Substitutions in a minibinder against a PPOX class F420-dependent oxidoreductase

The surface covered by this binder combined a largely hydrophobic helical stretch with neighbouring strands, loops and a basic helical patch. It belonged to a PPOX class F420-dependent oxidoreductase from Actinomycetes. All structures and outcomes described here were computed, and none was measured.

Target sequence: MTATTDEELERLGAATYVSLTTFRRDGRAVATPVWASREADALWVWTEAGSGKVKRLHHDSRVLLAPCDARGRLQGAHVEGTARVSSAPEDLERVTRLHAAKYRLAFHAWRTLGRLVRGLPEYVAVEITLP

Starting binder sequence, 83 residues: SEEDRKLQKKLANKLVAFYYNAIMREGYSKKESLDAFAKQIKGLKGKIKYLKKEGSPKDAFPIFYDELQLLFFQKLYEIVSKE

Predicted complex (target, then binder):
């Protein structure tokens, strides 16, 4: 891993919110704020399996990432990345452990609230690597 | 406690802003969402009332989180209903 890639991962992993851009089949970009946590050479996102961003990632794994606020307003420059969606138990354990450490009480509250809003939604892990 | 209530409000506001922009803007149904929120609000109000009336120490832990969840759904309901 290059020093520039390490610097970008560190900057993104330090941000409370990251704007994750995914792409529709017609090429239109859709940006949403996500929680993201770094481990080693990747950023990890935890999101609902039925969300639009996951649907878009199934046909186009390209992403753009930038620090943002909770409303998705950008706070830095975009970085290109590649996403891998996973429902594997070890990947879900990894992302939830990372988010629990980074987001603490807010993450635990989110897990409870998300289940209540959508019944029993399935979650996926999204591993994002930079070039 | 007043400090617990301040923390609940702070967390609820942050979670609502994030949830709304991360999830609700993805095109989920307004009607289905409001119905789900109302169901949760009703259930949480009843559960909190029951736990507080009983006054049992073994029930004290869930009250904080149930109150946080109630605030979360109430705030989401207000935002979504005004769209």
């Amino acid at each position: 891993m290059t020093a520039t890639t390490d610097e970008e991962l560190e900057r993104l992993g330090a941000a409370t919110y990251v704007s994750l851009t995914t792409f529709r089949r017609d090429g239109r970009a859709v940006a949403t704020p996500v929680w993201a946590s770094r481990e080693a050479d990747a950023l990890w996102v935890w999101t609902e399996a039925g969300s639009g961003k996951v649907k878009r990632l199934h046909h186009d794994s390209r992403v753009l990432l930038a620090p943002c606020d909770a409303r998705g307003r950008l706070q830095g420059a975009h970085v290109e990345g590649t996403a891998r969606v996973s429902s594997a138990p070890e990947d879900l354990e990894r992302v939830t452990r990372l988010h629990a450490a980074k987001y603490r009480l807010a993450f635990h509250a989110w897990r409870t609230l998300g289940r209540l809003v959508r019944g029993l939604p399935e979650y996926v892990a999204v591993e994002i690597t930079l070039p | 406690s007043e400090e617990d209530r301040k923390l609940q409000k702070k967390l609820a506001n942050k979670l609502v802003a994030f949830y709304y922009n991360a999830i609700m803007r993805e095109g989920y149904s307004k009607k289905e969402s409001l119905d789900a929120f109302a169901k949760q609000i009703k259930g949480l109000k009843g559960k909190i009332k029951y736990l507080k009336k009983e006054g049992s120490p073994k029930d004290a832990f869930p009250i904080f989180y149930d109150e946080l969840q109630l605030l979360f759904f109430q705030k989401l309901y207000e935002i979504v209903s005004k769209e």

Each variant was made from, and compared with, the best design up to that point, called the template.

The first substitution was L68N, in binder helix 3, and the result was a looser predicted binder than the start. Neither design could be placed on the target with confidence, so contacts could not explain the difference.

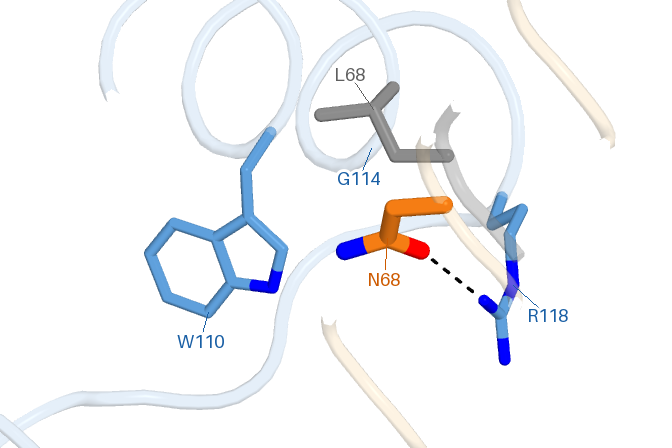
L68N near target Trp110, Gly114 and Arg118, with the old binder laid onto the new pose, the old side chain gray, the new one orange and target residues blue. Each close-up shows one of several predicted models, with close polar atoms joined by dashes; the discussion ignores those that don't recur across predictions.

The predicted affinity of I23H/Q69Y was far higher than that of the start, and this variant became the template. The binder now had a defined position. In helix 1, its His23 lay against target Trp110. In helix 3, its Tyr69 packed against target Ala109, Thr112, Leu113 and Leu116 and hydrogen-bonded to Thr112. Tyrosine plausibly suited this helix by offering a ring to the nonpolar side chains and a hydroxyl to the threonine, although this variant alone could not divide the credit between the substitutions.

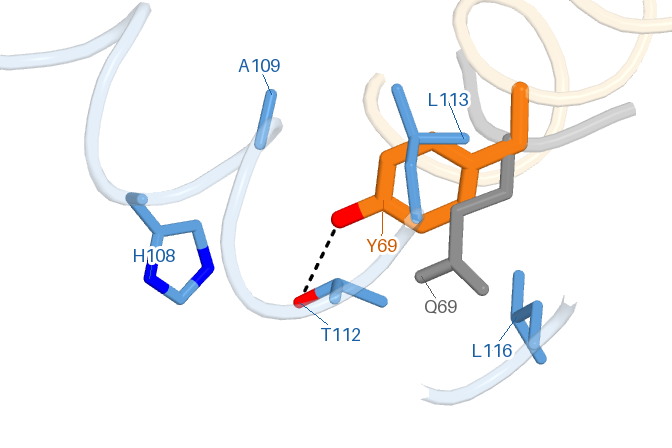
Q69Y with target His108, Ala109, Thr112, Leu113 and Leu116.

According to the prediction, E26Q bound far worse than the template. Binder Glu26 had formed salt bridges with target Lys53 and Arg56, hydrogen-bonded to the Gly52 backbone and touched Thr32. The variant could not be placed reliably. Glutamine has a similar size but no charge, which suggested that this template relied on attraction to the basic patch.

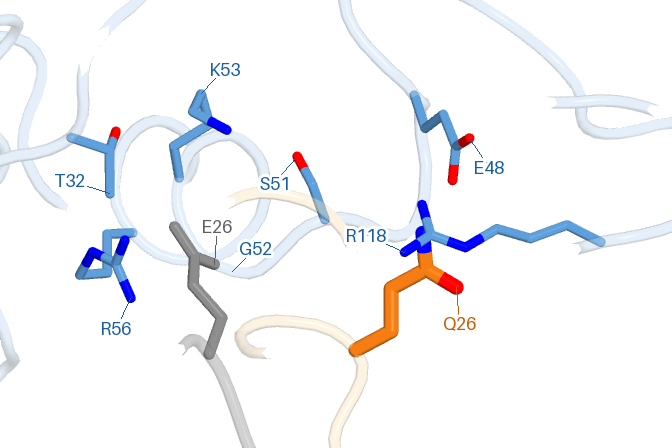
E26Q, laid onto the earlier design's pose, with target Thr32, Gly52, Lys53 and Arg56.

Next came F18W, which gave a far looser binder in the model. Binder Phe18, in helix 1, had nestled among target Tyr17, Pro33, Val34, Trp35 and Trp110. With tryptophan, no dependable binding position emerged, perhaps because the larger ring did not fit that hydrophobic site.

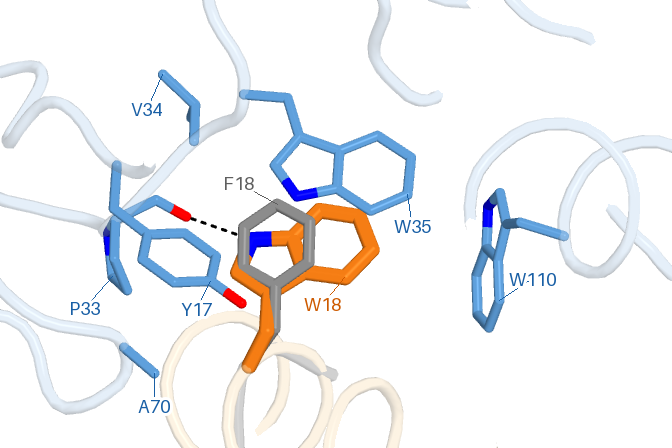
F18W among target Tyr17, Pro33, Val34, Trp35 and Trp110.

For Y28L, the computed affinity was lower than the template's. Neither residue at this binder loop position kept a steady contact with the target, leaving the loss unexplained.

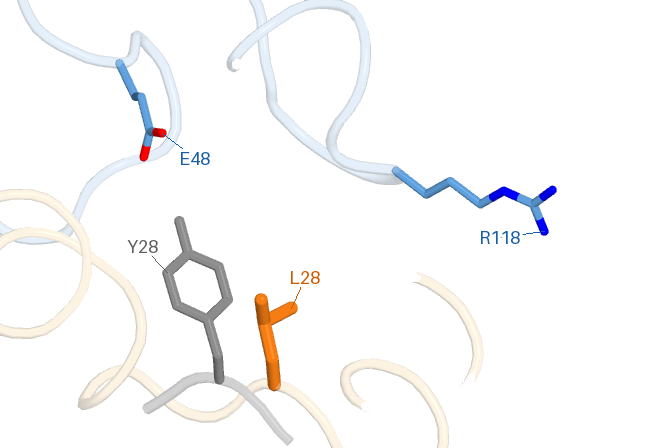
Y28L with target Glu48 and Arg118.

K14L/F18W was predicted to bind far worse than the template. Binder Lys14, in helix 1, had only grazed target Tyr17 and Ala70, whereas Phe18 had occupied the hydrophobic site. The variant had no reliable placement. Since F18W alone had done the same, little could be learned about leucine at position 14.

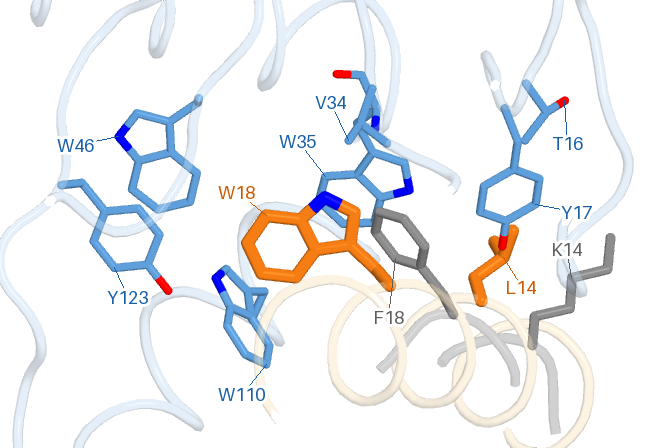
K14L/F18W with target Tyr17, Val34, Trp35 and Trp110.

With K14D, the result was a tighter predicted binder, which became the template. Where lysine had made only glancing contact, binder Asp14 packed against target Tyr17 and hydrogen-bonded to it. A short carboxylate is a good acceptor for a tyrosine hydroxyl, which may account for the gain.

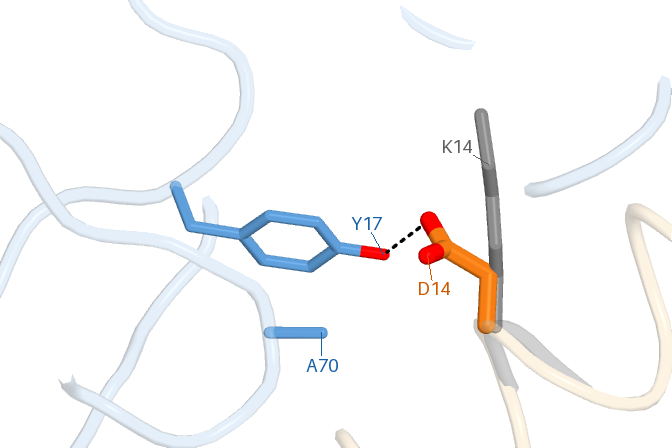
K14D with target Tyr17 and Ala70.

The expected affinity of Y69Q was far lower than the template's. Binder Gln69 still reached target Leu113, but lacked the tyrosine's packing with Ala109 and Thr112 and its hydrogen bond to Thr112. Binder Leu15 also lost contact with target Trp110. This reversal isolated one half of the earlier double substitution and showed that Tyr69 mattered in its own right, probably because a flexible amide could not cover the same surface as a ring.

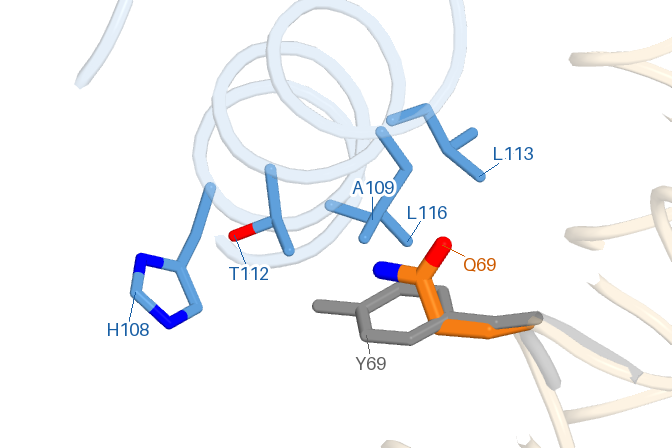
Y69Q with target Ala109, Thr112, Leu113 and Leu116.

In the prediction, F73G bound far worse than the template. Binder Phe73, one turn along helix 3 from Tyr69, had covered target Leu113, Leu116 and Val117, while glycine made no lasting contact. New interactions of binder Tyr28 with target Glu48 and binder Tyr65 with target Leu105 did not compensate. Removing the ring probably uncovered a nonpolar patch, and glycine may also have weakened the helix.

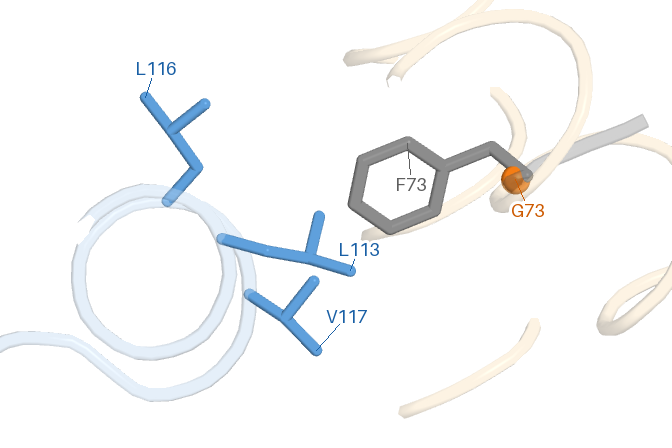
F73G with target Leu113, Leu116 and Val117.

The charge reversal E26K gave a binder predicted to be about as tight as the template, and it was not carried forward. In this template, binder Glu26 only brushed target Thr32, Gly52, Lys53 and Arg56, and lysine found no steady partner. The contrast with E26Q suggested that the charge mattered when the modelled complex had salt bridges to lose.

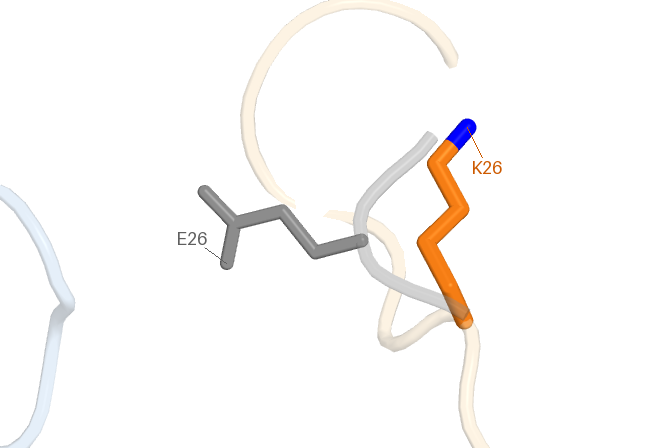
E26K, with the old binder laid onto the new pose and no target residue close enough to be drawn.

The modelled affinity of Y65M was higher, and this variant became the template. In helix 3, binder Tyr65 had rested on target His108, whereas Met65 packed against Leu105 and Ala109. Binder Leu11 and Phe61 also gained contact with target Leu105. The flexible, nonpolar methionine seemed to let a small hydrophobic cluster close around that leucine.

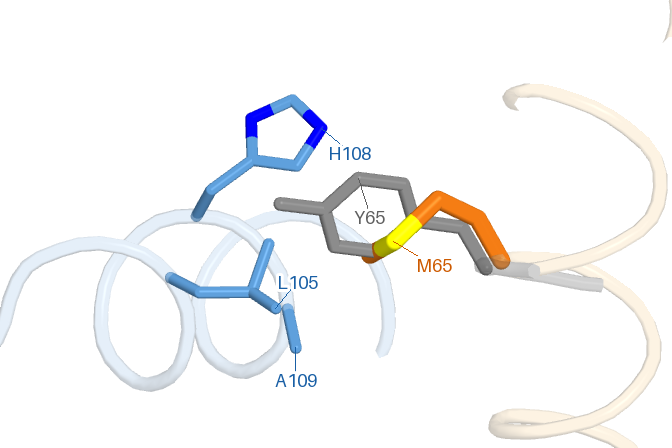
Y65M with target Leu105, His108 and Ala109.

Y69Q, repeated on the new template, was predicted to bind far worse. Binder Gln69 again kept only target Leu113, giving up Ala109 and both the packing and the hydrogen bond at Thr112. The nearby Met65 evidently could not replace what the tyrosine supplied.

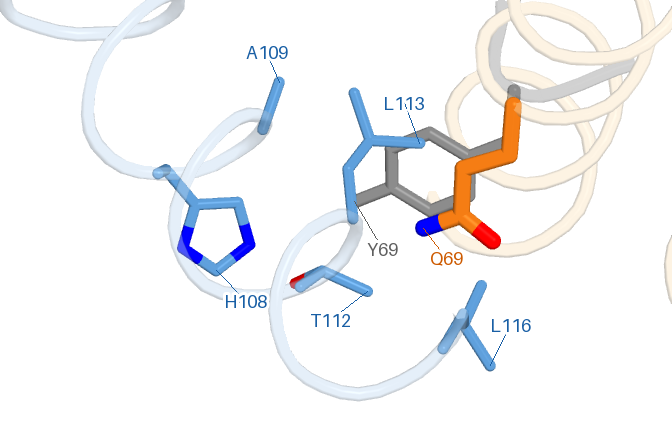
Y69Q with target His108, Ala109, Thr112, Leu113 and Leu116.

Y19L, in helix 1, produced a far looser predicted binder. Like the tyrosine, binder Leu19 touched target Trp110, and both it and binder Phe72 gained contact with target Val117. However, binder Gln40 lost its hydrogen bond to the backbone of target Leu116. The added contacts may have been worth less than that bond and an aromatic partner for the tryptophan.

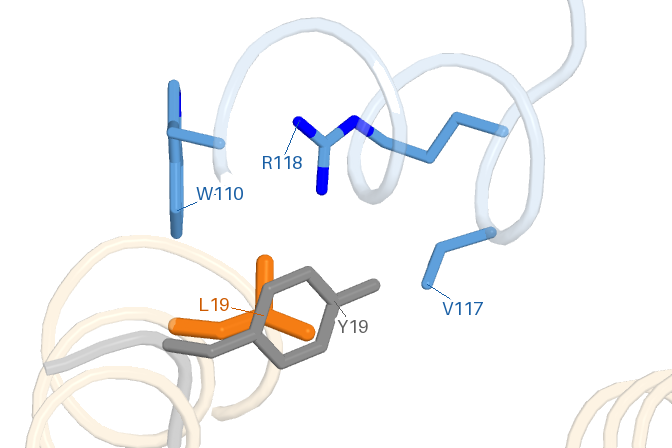
Y19L with target Trp110, Val117 and Arg118.

For N21L/A22L, also in helix 1, the computed affinity was far lower than the template's. Binder Leu21 kept the asparagine's contacts with target Pro33 and Arg71. Binder Ala22 had skimmed target Thr32, Pro33 and Lys53, but Leu22 met Trp110 instead. Binder Tyr19 gained target Val117, while binder Glu26 lost its bonds to the target's Gly52 backbone and Arg56. Extra bulk at position 22 may have shifted the helix away from the basic patch, although neither substitution was tested alone.

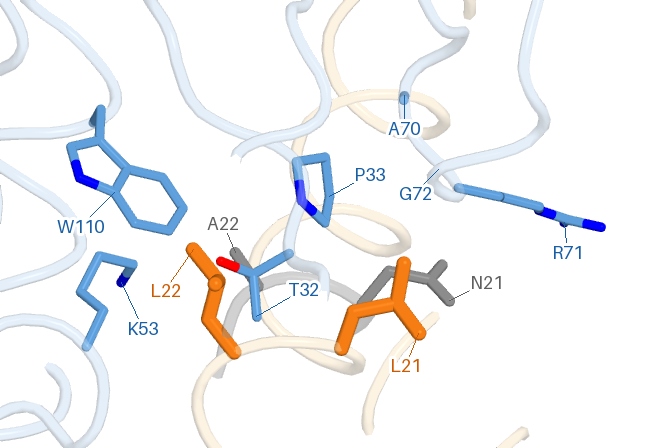
N21L/A22L with target Thr32, Pro33, Lys53, Arg71 and Trp110.

According to the prediction, A17F/N21Y bound about as well as the template, which was retained. Binder Phe17 kept the alanine's contact with target Ala70 and added Arg71, while binder Tyr21 touched target Pro33 and Arg71 as asparagine had. This side of helix 1 seemed to have room for rings without gaining from them.

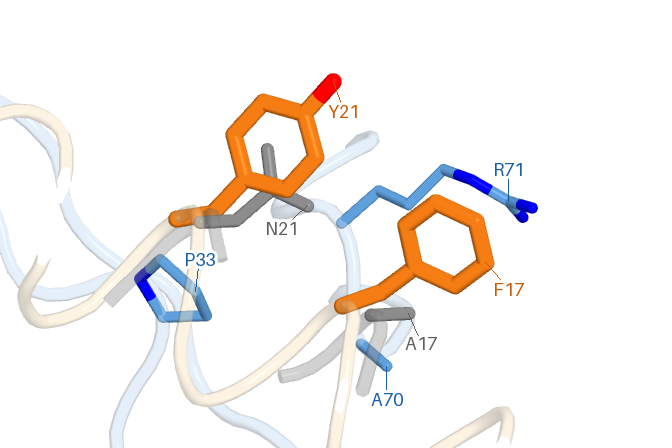
A17F/N21Y with target Pro33, Ala70 and Arg71.

The pair L15V/Y28W yielded a far looser binder in the model. In helix 1, binder Leu15 had packed against target Trp35 and Trp110, but Val15 touched Ala106 instead. In this template, binder Tyr28 lay against target Arg118 and hydrogen-bonded to it, whereas Trp28 held no stable contact. Binder Phe61 also lost target Leu105, and binder Tyr69 lost target Leu113. Valine's shorter reach, the missing tyrosine hydroxyl or both could have been responsible.

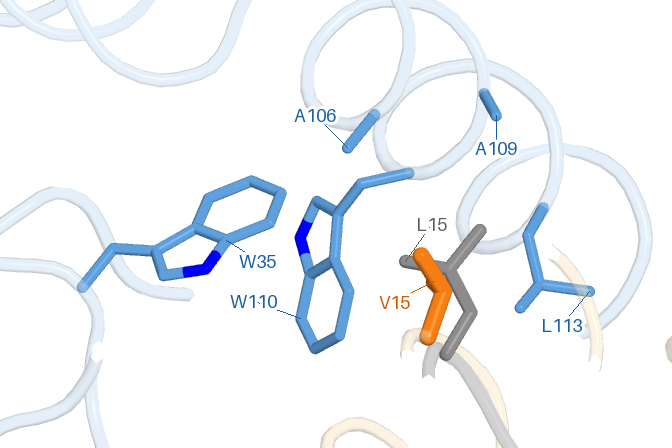
L15V with target Trp35, Ala106 and Trp110.

The predicted affinity of Y19V was far lower than the template's. Binder Val19 still touched target Trp110, but contacts elsewhere shifted. Binder Asp4 gained a salt bridge with target Arg104, and binder Gln8 gained hydrogen bonds to the target backbone at Tyr103 and Ala106. Meanwhile, binder Leu11, Leu15 and Phe37 lost their packing against target Leu105, Trp35 and Val117, respectively. Together with Y19L, this suggested that smaller aliphatic side chains could reach the tryptophan without seating the binder as tyrosine did.

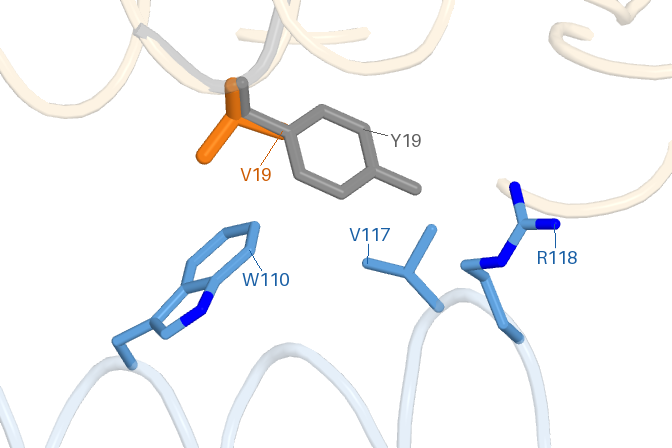
Y19V with target Trp110, Val117 and Arg118.

The best design overall was K14D/I23H/Y65M/Q69Y, which had a confidently modelled interface and was predicted to bind far better than the start.

Final binder sequence: SEEDRKLQKKLANDLVAFYYNAHMREGYSKKESLDAFAKQIKGLKGKIKYLKKEGSPKDAFPIFMDELYLLFFQKLYEIVSKE

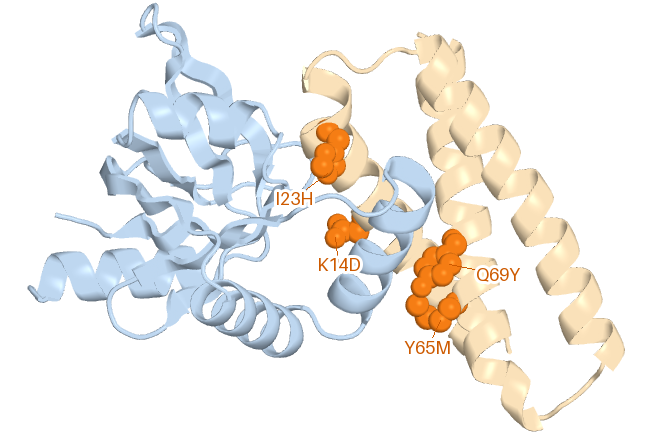
The whole final complex, with the target pale blue, the binder pale orange and the side chains of K14D/I23H/Y65M/Q69Y as orange spheres.

The predictions favored a binder that met this target with closely fitted hydrophobic side chains from helices 1 and 3. In helix 1, that meant Phe18 in the site between target Tyr17, Trp35 and Trp110, and Tyr19 against target Trp110. Binder Leu15 and His23 flanked the same tryptophan, though neither was tested alone. In helix 3, it meant a flexible Met65 beside target Leu105, Tyr69 with its ring and its hydrogen bond to target Thr112, and Phe73 over target Leu113, Leu116 and Val117.

Around this core, the predictions preferred aspartate to lysine at binder position 14, although its bond to target Tyr17 was not among the final contacts. They also supported keeping binder Glu26 near target Arg56 and binder Tyr28 near target Arg118, contacts that varied between templates. The binder changes they disfavored were a larger ring at position 18, smaller aliphatic residues at 19, leucines at 21 and 22 together, asparagine at 68, and removal of the rings at 69 or 73.